A binder to this site on a Sphingomonas diguanylate cyclase faces a mixed chemical problem: the mostly helical surface presents leucine, isoleucine and valine among charged glutamates and arginines. A nanobody must cover the greasy side chains without stranding their charged neighbors away from water or a partner.

Target sequence: MTIRQPRWAFHAVPSASASGLWECDLATEQLIWSDGVYDLFGLPRGVAIDRAATLAQYVPESRIAMECHRVAAIRDKTGFTVDAQIRVDGAVRWIRIAAHVECIDGAAVRLRGAKYDVTLERSLIAA

Starting nanobody, the current lead at the outset: QVQLQESGGGLVQPGGSLRLSCAASGTTFNFYFMGWYRQAPGKERELVASIDKYDFEYYAESVEGRFTISRDNVKNTLYLQMNSLKPEDTAMYYCRDFETDSWGQGTQVTVSS

Co-folded model of the target and the binder:
Amino acid sequence: MTIRQPRWAFHAVPSASASGLWECDLATEQLIWSDGVYDLFGLPRGVAIDRAATLAQYVPESRIAMECHRVAAIRDKTGFTVDAQIRVDGAVRWIRIAAHVECIDGAAVRLRGAKYDVTLERSLIAA
Amino acid sequence: QVQLQESGGGLVQPGGSLRLSCAASGTTFNFYFMGWYRQAPGKERELVASIDKYDFEYYAESVEGRFTISRDNVKNTLYLQMNSLKPEDTAMYYCRDFETDSWGQGTQVTVSS
């Protein structure tokens, strides 16, 4: 008997460059994170995740920008990619958040995507 | 569809205060993600303040410390308390529901020079 991990579910996003994978149930706002996303946010792997608490780690300007992209993507049933700053242990880190909207019967039900550490990339833009 | 109506604008002297209101009607019952924008003549609309479903408040640097966004979930009303008003605050002020991308028609605020 073999317990199959759903390979396609965890590898739908480019995993070679991503820090980790994530999902959000839109009815409950429950988050599911791979280990890499916990590491990116500086949280112990596997701890219970509260969306409101993770939003508090965002720099204010990044939080509003990310939320605007997110609500537009959900409304339009598309996807988004946005770069945002989070605070981890007193330091600022640039992350890239990518997601698409999963629909069932025309209704948006879930966000699925990846998060990336793009701190180095963003330091090259900041001149 | 959410319908939004602003009120509370007017003429005020520098240093004065105004409180803007935005009433919502329609089929939605949440004010989860709302904002105030302003547009001065010849300029693009700019975000002034926002409040999300977790009560996180965001303010543009130009108004921080002087303006306060709030909402009343019983009355389905969004507010903007504007204190220490300056001539550069003169603009048409609009409320927006980010989730529905709905806008009000605006209310004029004029701070005399």
């Amino acid at each position: 008997m073999t317990i199959r991990q759903p390979r396609w579910a965890f590898h739908a996003v480019p995993s070679a460059s991503a820090s980790g994978l994530w999902e959000c149930d839109l009815a409950t706002e429950q988050l599911i994170w791979s280990d890499g996303v916990y590491d990116l946010f500086g949280l112990p792997r596997g701890v219970a995740i509260d969306r409101a608490a993770t939003l508090a780690q965002y720099v204010p300007e990044s939080r509003i920008a990310m939320e605007c992209h997110r609500v537009a993507a959900i409304r339009d049933k598309t996807g988004f990619t946005v770069d945002a700053q989070i605070r981890v242990d007193g330091a600022v880190r640039w992350i890239r958040i990518a997601a698409h909207v999963e629909c069932i019967d025309g209704a948006a039900v879930r966000l699925r995507g990846a998060k990336y550490d793009v701190t180095l990339e963003r330091s090259l833009i900041a001149a | 569809q959410v319908q939004l109506q602003e009120s509370g604008g007017g003429l005020v002297q520098p240093g004065g205060s105004l409180r803007l209101s935005c009433a919502a009607s329609g089929t939605t019952f949440n004010f989860y993600f709302m904002g105030w924008y302003r547009q001065a003549p010849g300029k693009e609309r700019e975000l002034v303040a926002s409040i999300d479903k977790y009560d996180f408040e965001y303010y543009a640097e130009s108004v921080e410390g002087r303006f306060t966004i709030s909402r009343d979930n019983v009355k389905n009303t969004l507010y903007l308390q504007m204190n220490s008003l300056k001539p550069e605050d003169t603009a048409m002020y609009y409320c927006r529901d980010f989730e529905t991308d709905s806008w009000g028609q605006g209310t004029q605020v004029t701070v005399s020079s």

Every structure here, and every gain, loss or tie, is calculated rather than measured. Numbering runs sequentially along each chain, not by an antibody scheme, and all substitutions are in the binder.

## Mutant 1

Binder Ser50, in CDR2, only grazes target Ile64. What does Ser50Arg do?

Result: Predicted affinity decreases sharply, and no reliable binding mode emerges. Arginine may be too bulky and polar beside that isoleucine.

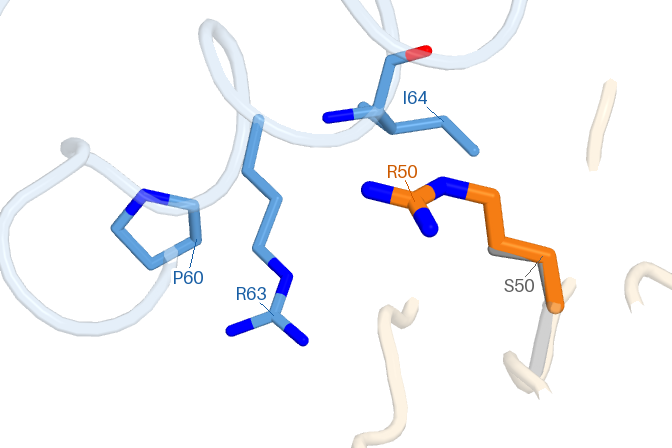
Ser50Arg overlaid on the earlier pose, with the old side chain gray, the new orange, and target Pro60, Arg63 and Ile64 blue. Throughout, dashed lines are the polar contacts of just the one model drawn; a bond that most other predictions lack is treated as absent in the text.

## Mutant 2

In CDR2, Tyr54 hydrogen-bonds to target Glu29 and touches Ala52 and Leu55, while Tyr58 covers target Pro60, Glu61 and Ile64. CDR3's Asp101 meets target Arg75. How does Tyr54Arg + Tyr58Met + Asp101Glu fare?

Result: It ranks far worse and cannot be placed with confidence. Losing both rings may matter, but no substitution is isolated.

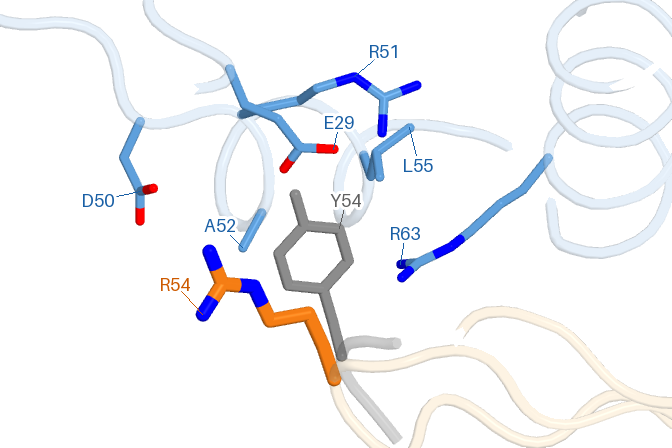
Tyr54Arg overlaid on the earlier pose, near target Glu29, Ala52 and Leu55.

## Mutant 3

What happens when Tyr58Asn alone replaces the ring lying against target Pro60, Glu61 and Ile64?

Result: The calculation strongly disfavors it and finds no dependable pose. Asparagine is probably too small and polar to cover this patch.

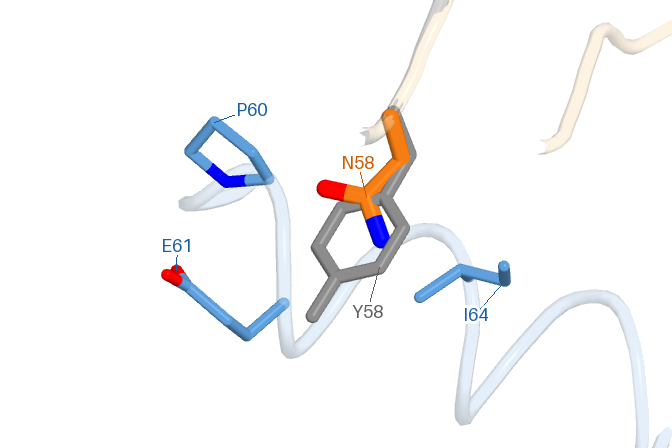
Tyr58Asn with target Pro60, Glu61 and Ile64.

## Mutant 4

Phe33, in CDR1, rests against target Ile64, Glu67, Cys68 and Val71. What follows from Phe33Leu?

Result: Predicted affinity increases, and this becomes the current lead. Leucine keeps those contacts except Val71, which binder Tyr32 takes up while gaining hydrogen bonds to target Arg51 and Arg70. Binder Asp52 loses its salt bridge to target Arg63, and binder Phe56 leaves target Pro60. The smaller side chain may let its neighbor settle in.

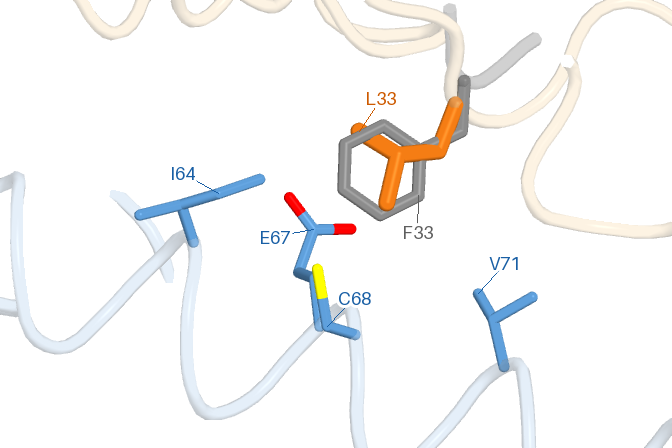
Phe33Leu with target Ile64, Glu67, Cys68 and Val71.

## Mutant 5

CDR3's Phe98 touches target Cys68 and makes a backbone hydrogen bond to target Arg75. How does Phe98Tyr compare?

Result: Computed binding goes down steeply, though both contacts persist. The Asp52 salt bridge returns, and binder Phe56 trades target Leu55 and Ala56 for Pro60. That shift may be the cost.

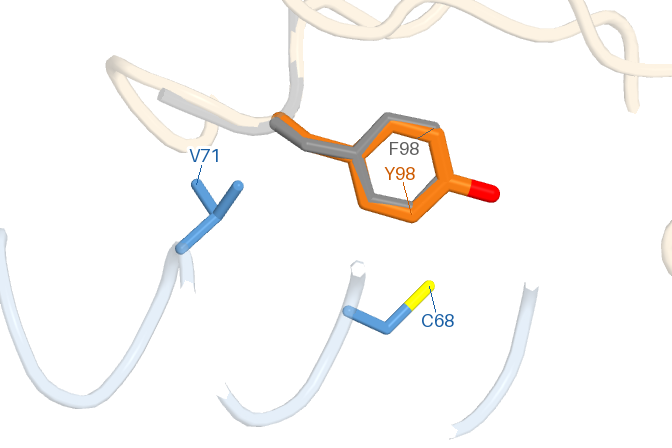
Phe98Tyr with target Cys68 and Val71.

## Mutant 6

Binder Leu33 touches target Ile64, Glu67 and Cys68; Tyr58 meets target Glu61 and Ile64; Phe98 contacts target Cys68 and Arg75. What about Leu33Phe + Tyr58Lys + Phe98Pro?

Result: By the model, it is far less likely to bind, with no trustworthy pose. Proline could distort CDR3, though either accompanying substitution could also hurt.

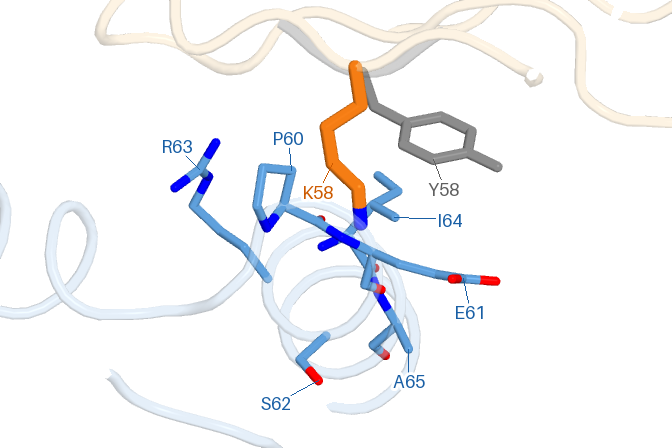
Tyr58Lys overlaid on the earlier pose, near target Pro60, Glu61 and Ile64.

## Mutant 7

CDR1's Phe29 and Asn30 make no lasting target contact, while Phe98 contacts target Cys68 and Arg75. How does Phe29Ser + Asn30Ser + Phe98Tyr rank?

Result: It ranks better and becomes the current lead, retaining Leu33. Tyr98 keeps both contacts, and Leu33 reaches target Val71. Binder Tyr32 settles against target Glu67 but loses its hydrogen bond to Arg70. Since Phe98Tyr alone is disfavored, the serine pair appears to make the difference, perhaps by reshaping CDR1.

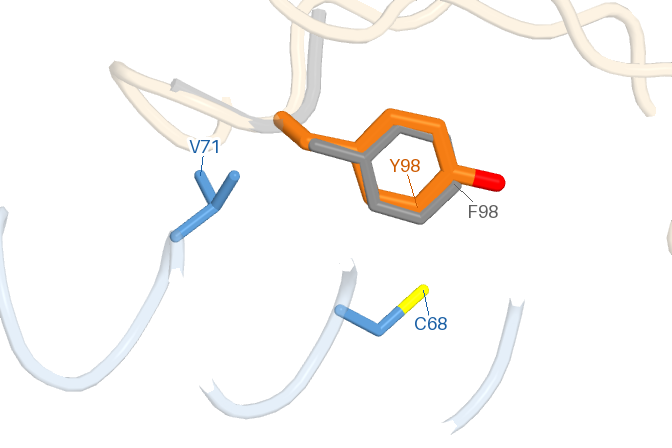
Phe98Tyr beside target Cys68 and Val71.

## Mutant 8

In CDR2, Asp52 lies against like-charged target Glu67, and Glu57 brushes target Arg63. Binder Tyr98 contacts target Cys68 and Arg75. What does Asp52Trp + Glu57Trp + Tyr98Val do?

Result: Predicted affinity decreases greatly, and the nanobody relocates. Trp52 meets a target patch including Trp8 and Tyr116, Trp57 meets target Ala9 and His11, and Val98 meets target Phe80. The tryptophans may not fit the original interface.

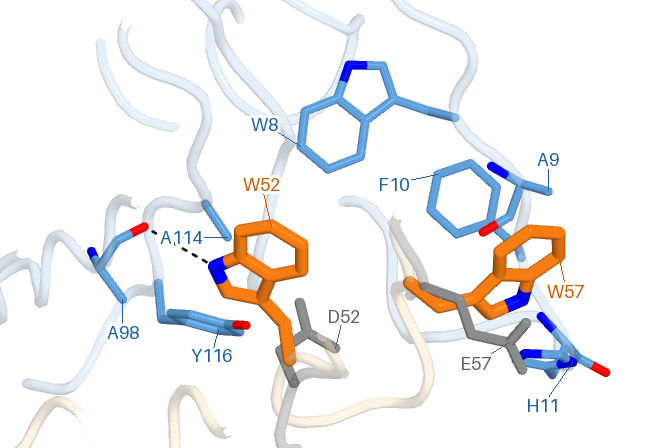
Asp52Trp + Glu57Trp near target Trp8, His11 and Tyr116, with the old binder overlaid on the new pose.

## Mutant 9

Binder Leu33 covers target Ile64, Glu67, Cys68 and Val71; Asp52 adjoins target Glu67, and Asp101 target Arg75. What comes of Leu33Val + Asp52Ser + Asp101Leu?

Result: It is heavily disfavored by the calculation, with no settled placement. Valine's shorter reach or the missing aspartates might contribute.

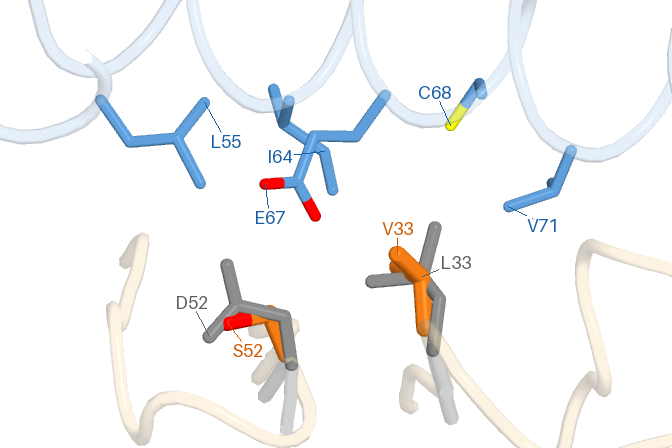
Leu33Val + Asp52Ser with target Ile64, Glu67 and Val71.

## Mutant 10

Binder Asp101 leans on target Arg75. What is the effect of Asp101Thr?

Result: Computed binding goes far down. Threonine still touches Arg75, and the Asp52 salt bridge returns, but binder Phe56 leaves target Ala52 and Leu55 for Pro60. That rearrangement may matter, along with the lost charge.

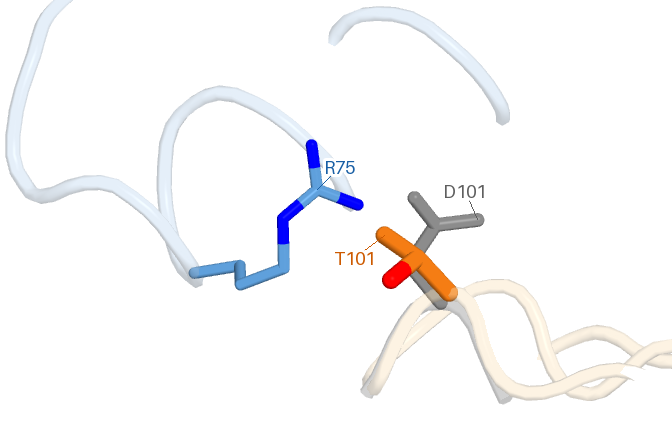
Asp101Thr with target Arg75.

## Mutant 11

Binder Asp52 adjoins target Glu67, Tyr98 touches target Cys68, and both Tyr98 and Asp101 contact target Arg75. How does Asp52Asn + Tyr98His + Asp101Gly fare?

Result: It ranks much worse. Asn52 hydrogen-bonds to Glu67, but binder Tyr32 loses that partner, His98 loses Cys68, and Gly101 scarcely reaches Arg75. Lost packing probably outweighs any relief of charge repulsion.

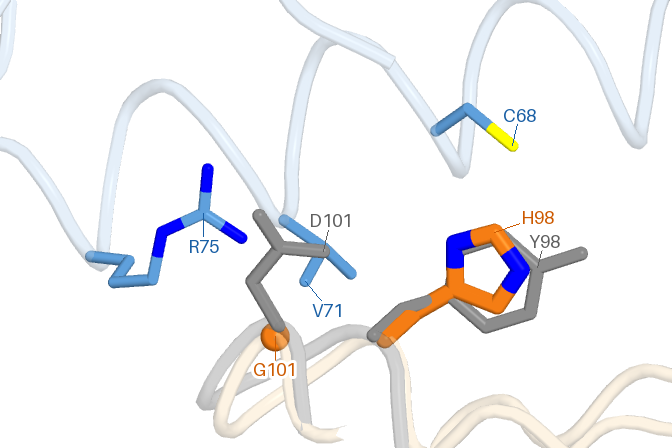
Tyr98His + Asp101Gly with target Cys68, Val71 and Arg75.

## Mutant 12

Asp101Glu lengthens the acidic side chain beside target Arg75. What happens?

Result: Predicted affinity decreases markedly, despite a new salt bridge to Arg75. As with threonine, binder Phe56 leaves target Ala52 and Leu55 for Pro60. Charge alone seems insufficient; aspartate's geometry may help position the wider interface.

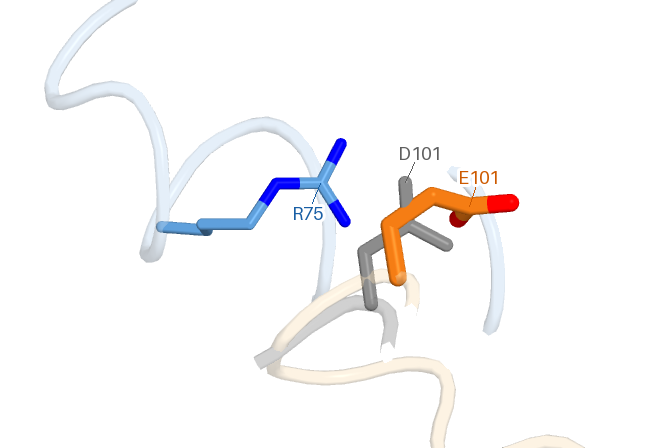
Asp101Glu with target Arg75.

## Mutant 13

CDR2's Lys53 forms a salt bridge with target Glu29. How does Lys53Asn compare?

Result: Binding is much less likely by the model, and no convincing pose appears. Short, neutral asparagine presumably cannot replace the charge pair.

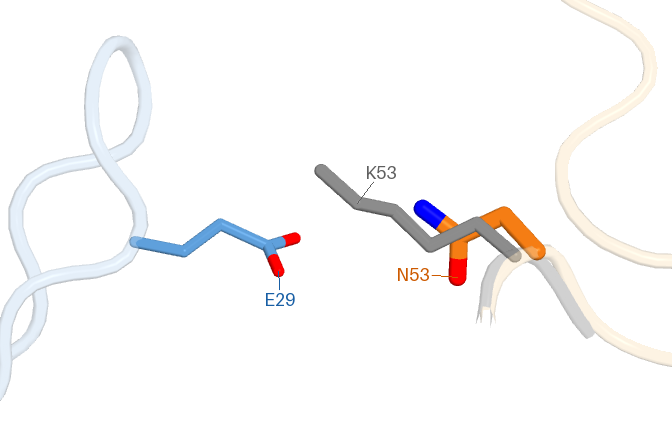
Lys53Asn with target Glu29.

## Mutant 14

Binder Leu33 covers the patch around target Ile64, which Ser50 grazes. CDR2's Phe56 contacts target Ala52, Leu55, Ala56 and Arg63. What does Leu33Trp + Ser50Met + Phe56Tyr do?

Result: The calculation strongly disfavors it and leaves its placement uncertain. Every side chain grows, so crowding is plausible.

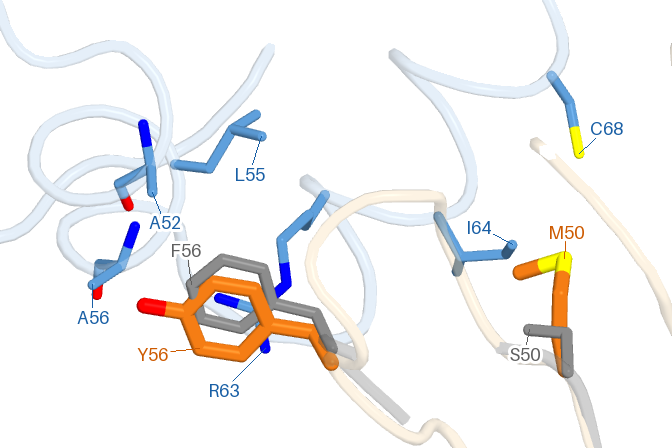
Phe56Tyr + Ser50Met overlaid on the earlier pose, near target Leu55, Arg63 and Ile64.

## Mutant 15

Binder Tyr32 hydrogen-bonds to target Arg51 and Glu67, and Tyr54 to target Glu29. CDR3's Glu99 skims target Val71 and Arg75. What follows from Tyr32His + Tyr54Glu + Glu99Leu?

Result: Computed binding goes down sharply, without a reliable pose. Repulsion between binder Glu54 and target Glu29 is one possible cause.

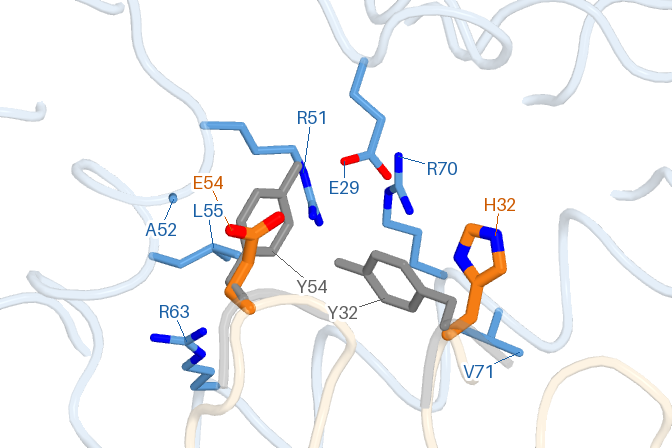
Tyr54Glu + Tyr32His with target Glu29, Arg51 and Val71.

## Mutant 16

Binder Lys53 pairs with target Glu29. What does Lys53Arg do?

Result: Predicted affinity is essentially unchanged, so the current lead keeps lysine. Arginine preserves the packing and salt bridge, suggesting that either long, positive side chain serves.

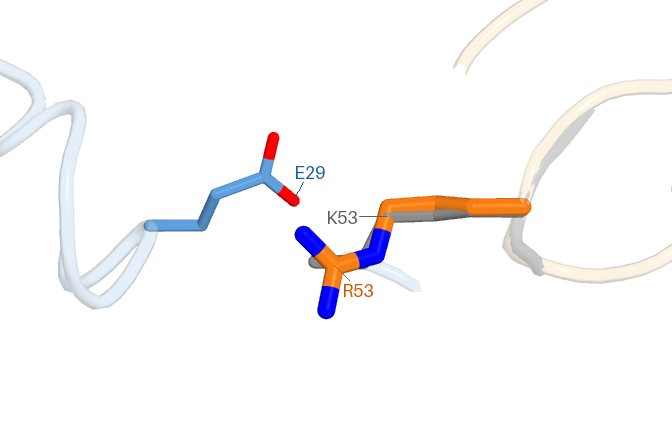
Lys53Arg with target Glu29.

## Mutant 17

Binder Leu33 covers the target's Ile64 patch, Tyr54 contacts target Glu29, Ala52 and Leu55, and Glu99 skims target Val71 and Arg75. How does Leu33Phe + Tyr54Trp + Glu99Gln rank?

Result: It ranks far worse and docks differently. Phe33 and Trp54 gather around target Leu21, while Gln99 has no steady partner. The larger rings may fit the original site poorly.

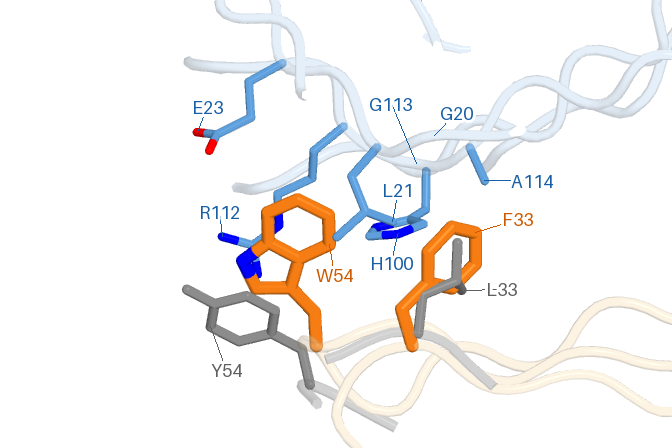
Tyr54Trp + Leu33Phe near target Leu21, His100 and Ala114, with the old binder overlaid on the new pose.

## What the predictions favor

The best design is mutant 7, which carries Phe29Ser + Asn30Ser + Phe33Leu + Phe98Tyr and ranks far better than the start.

Final sequence: QVQLQESGGGLVQPGGSLRLSCAASGTTSSFYLMGWYRQAPGKERELVASIDKYDFEYYAESVEGRFTISRDNVKNTLYLQMNSLKPEDTAMYYCRDYETDSWGQGTQVTVSS

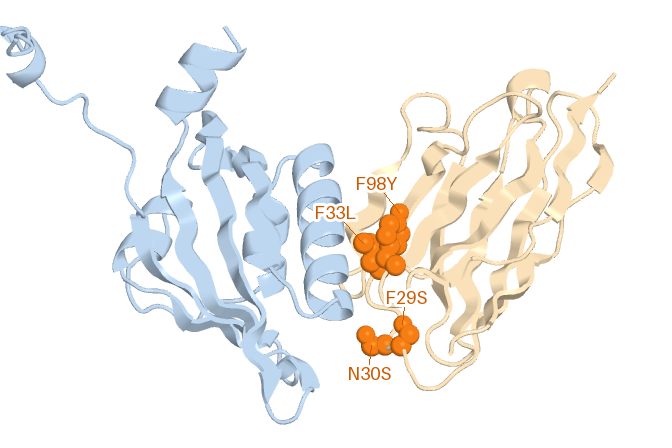
The final complex, with the target pale blue, the binder pale orange and side chains that differ from the start as orange spheres.

In CDR1, the predictions favor leucine over phenylalanine at position 33, against target Ile64, Cys68 and Val71, with Tyr32 hydrogen-bonding alongside. In CDR2, they favor lysine or arginine at 53 for target Glu29 and retain the rings of Tyr54, Phe56 and Tyr58 over the helical surface, although only Tyr58 is tested alone. In CDR3, they favor aspartate at 101 beside target Arg75, and Tyr98 only together with Ser29 and Ser30.

They disfavor arginine at binder position 50, asparagine at 53 or 58, and the tested combinations that add bulky rings. Extra salt bridges are no guarantee of higher predicted affinity: the mutants that gain them while binder Phe56 slips off target Leu55 all rank far worse.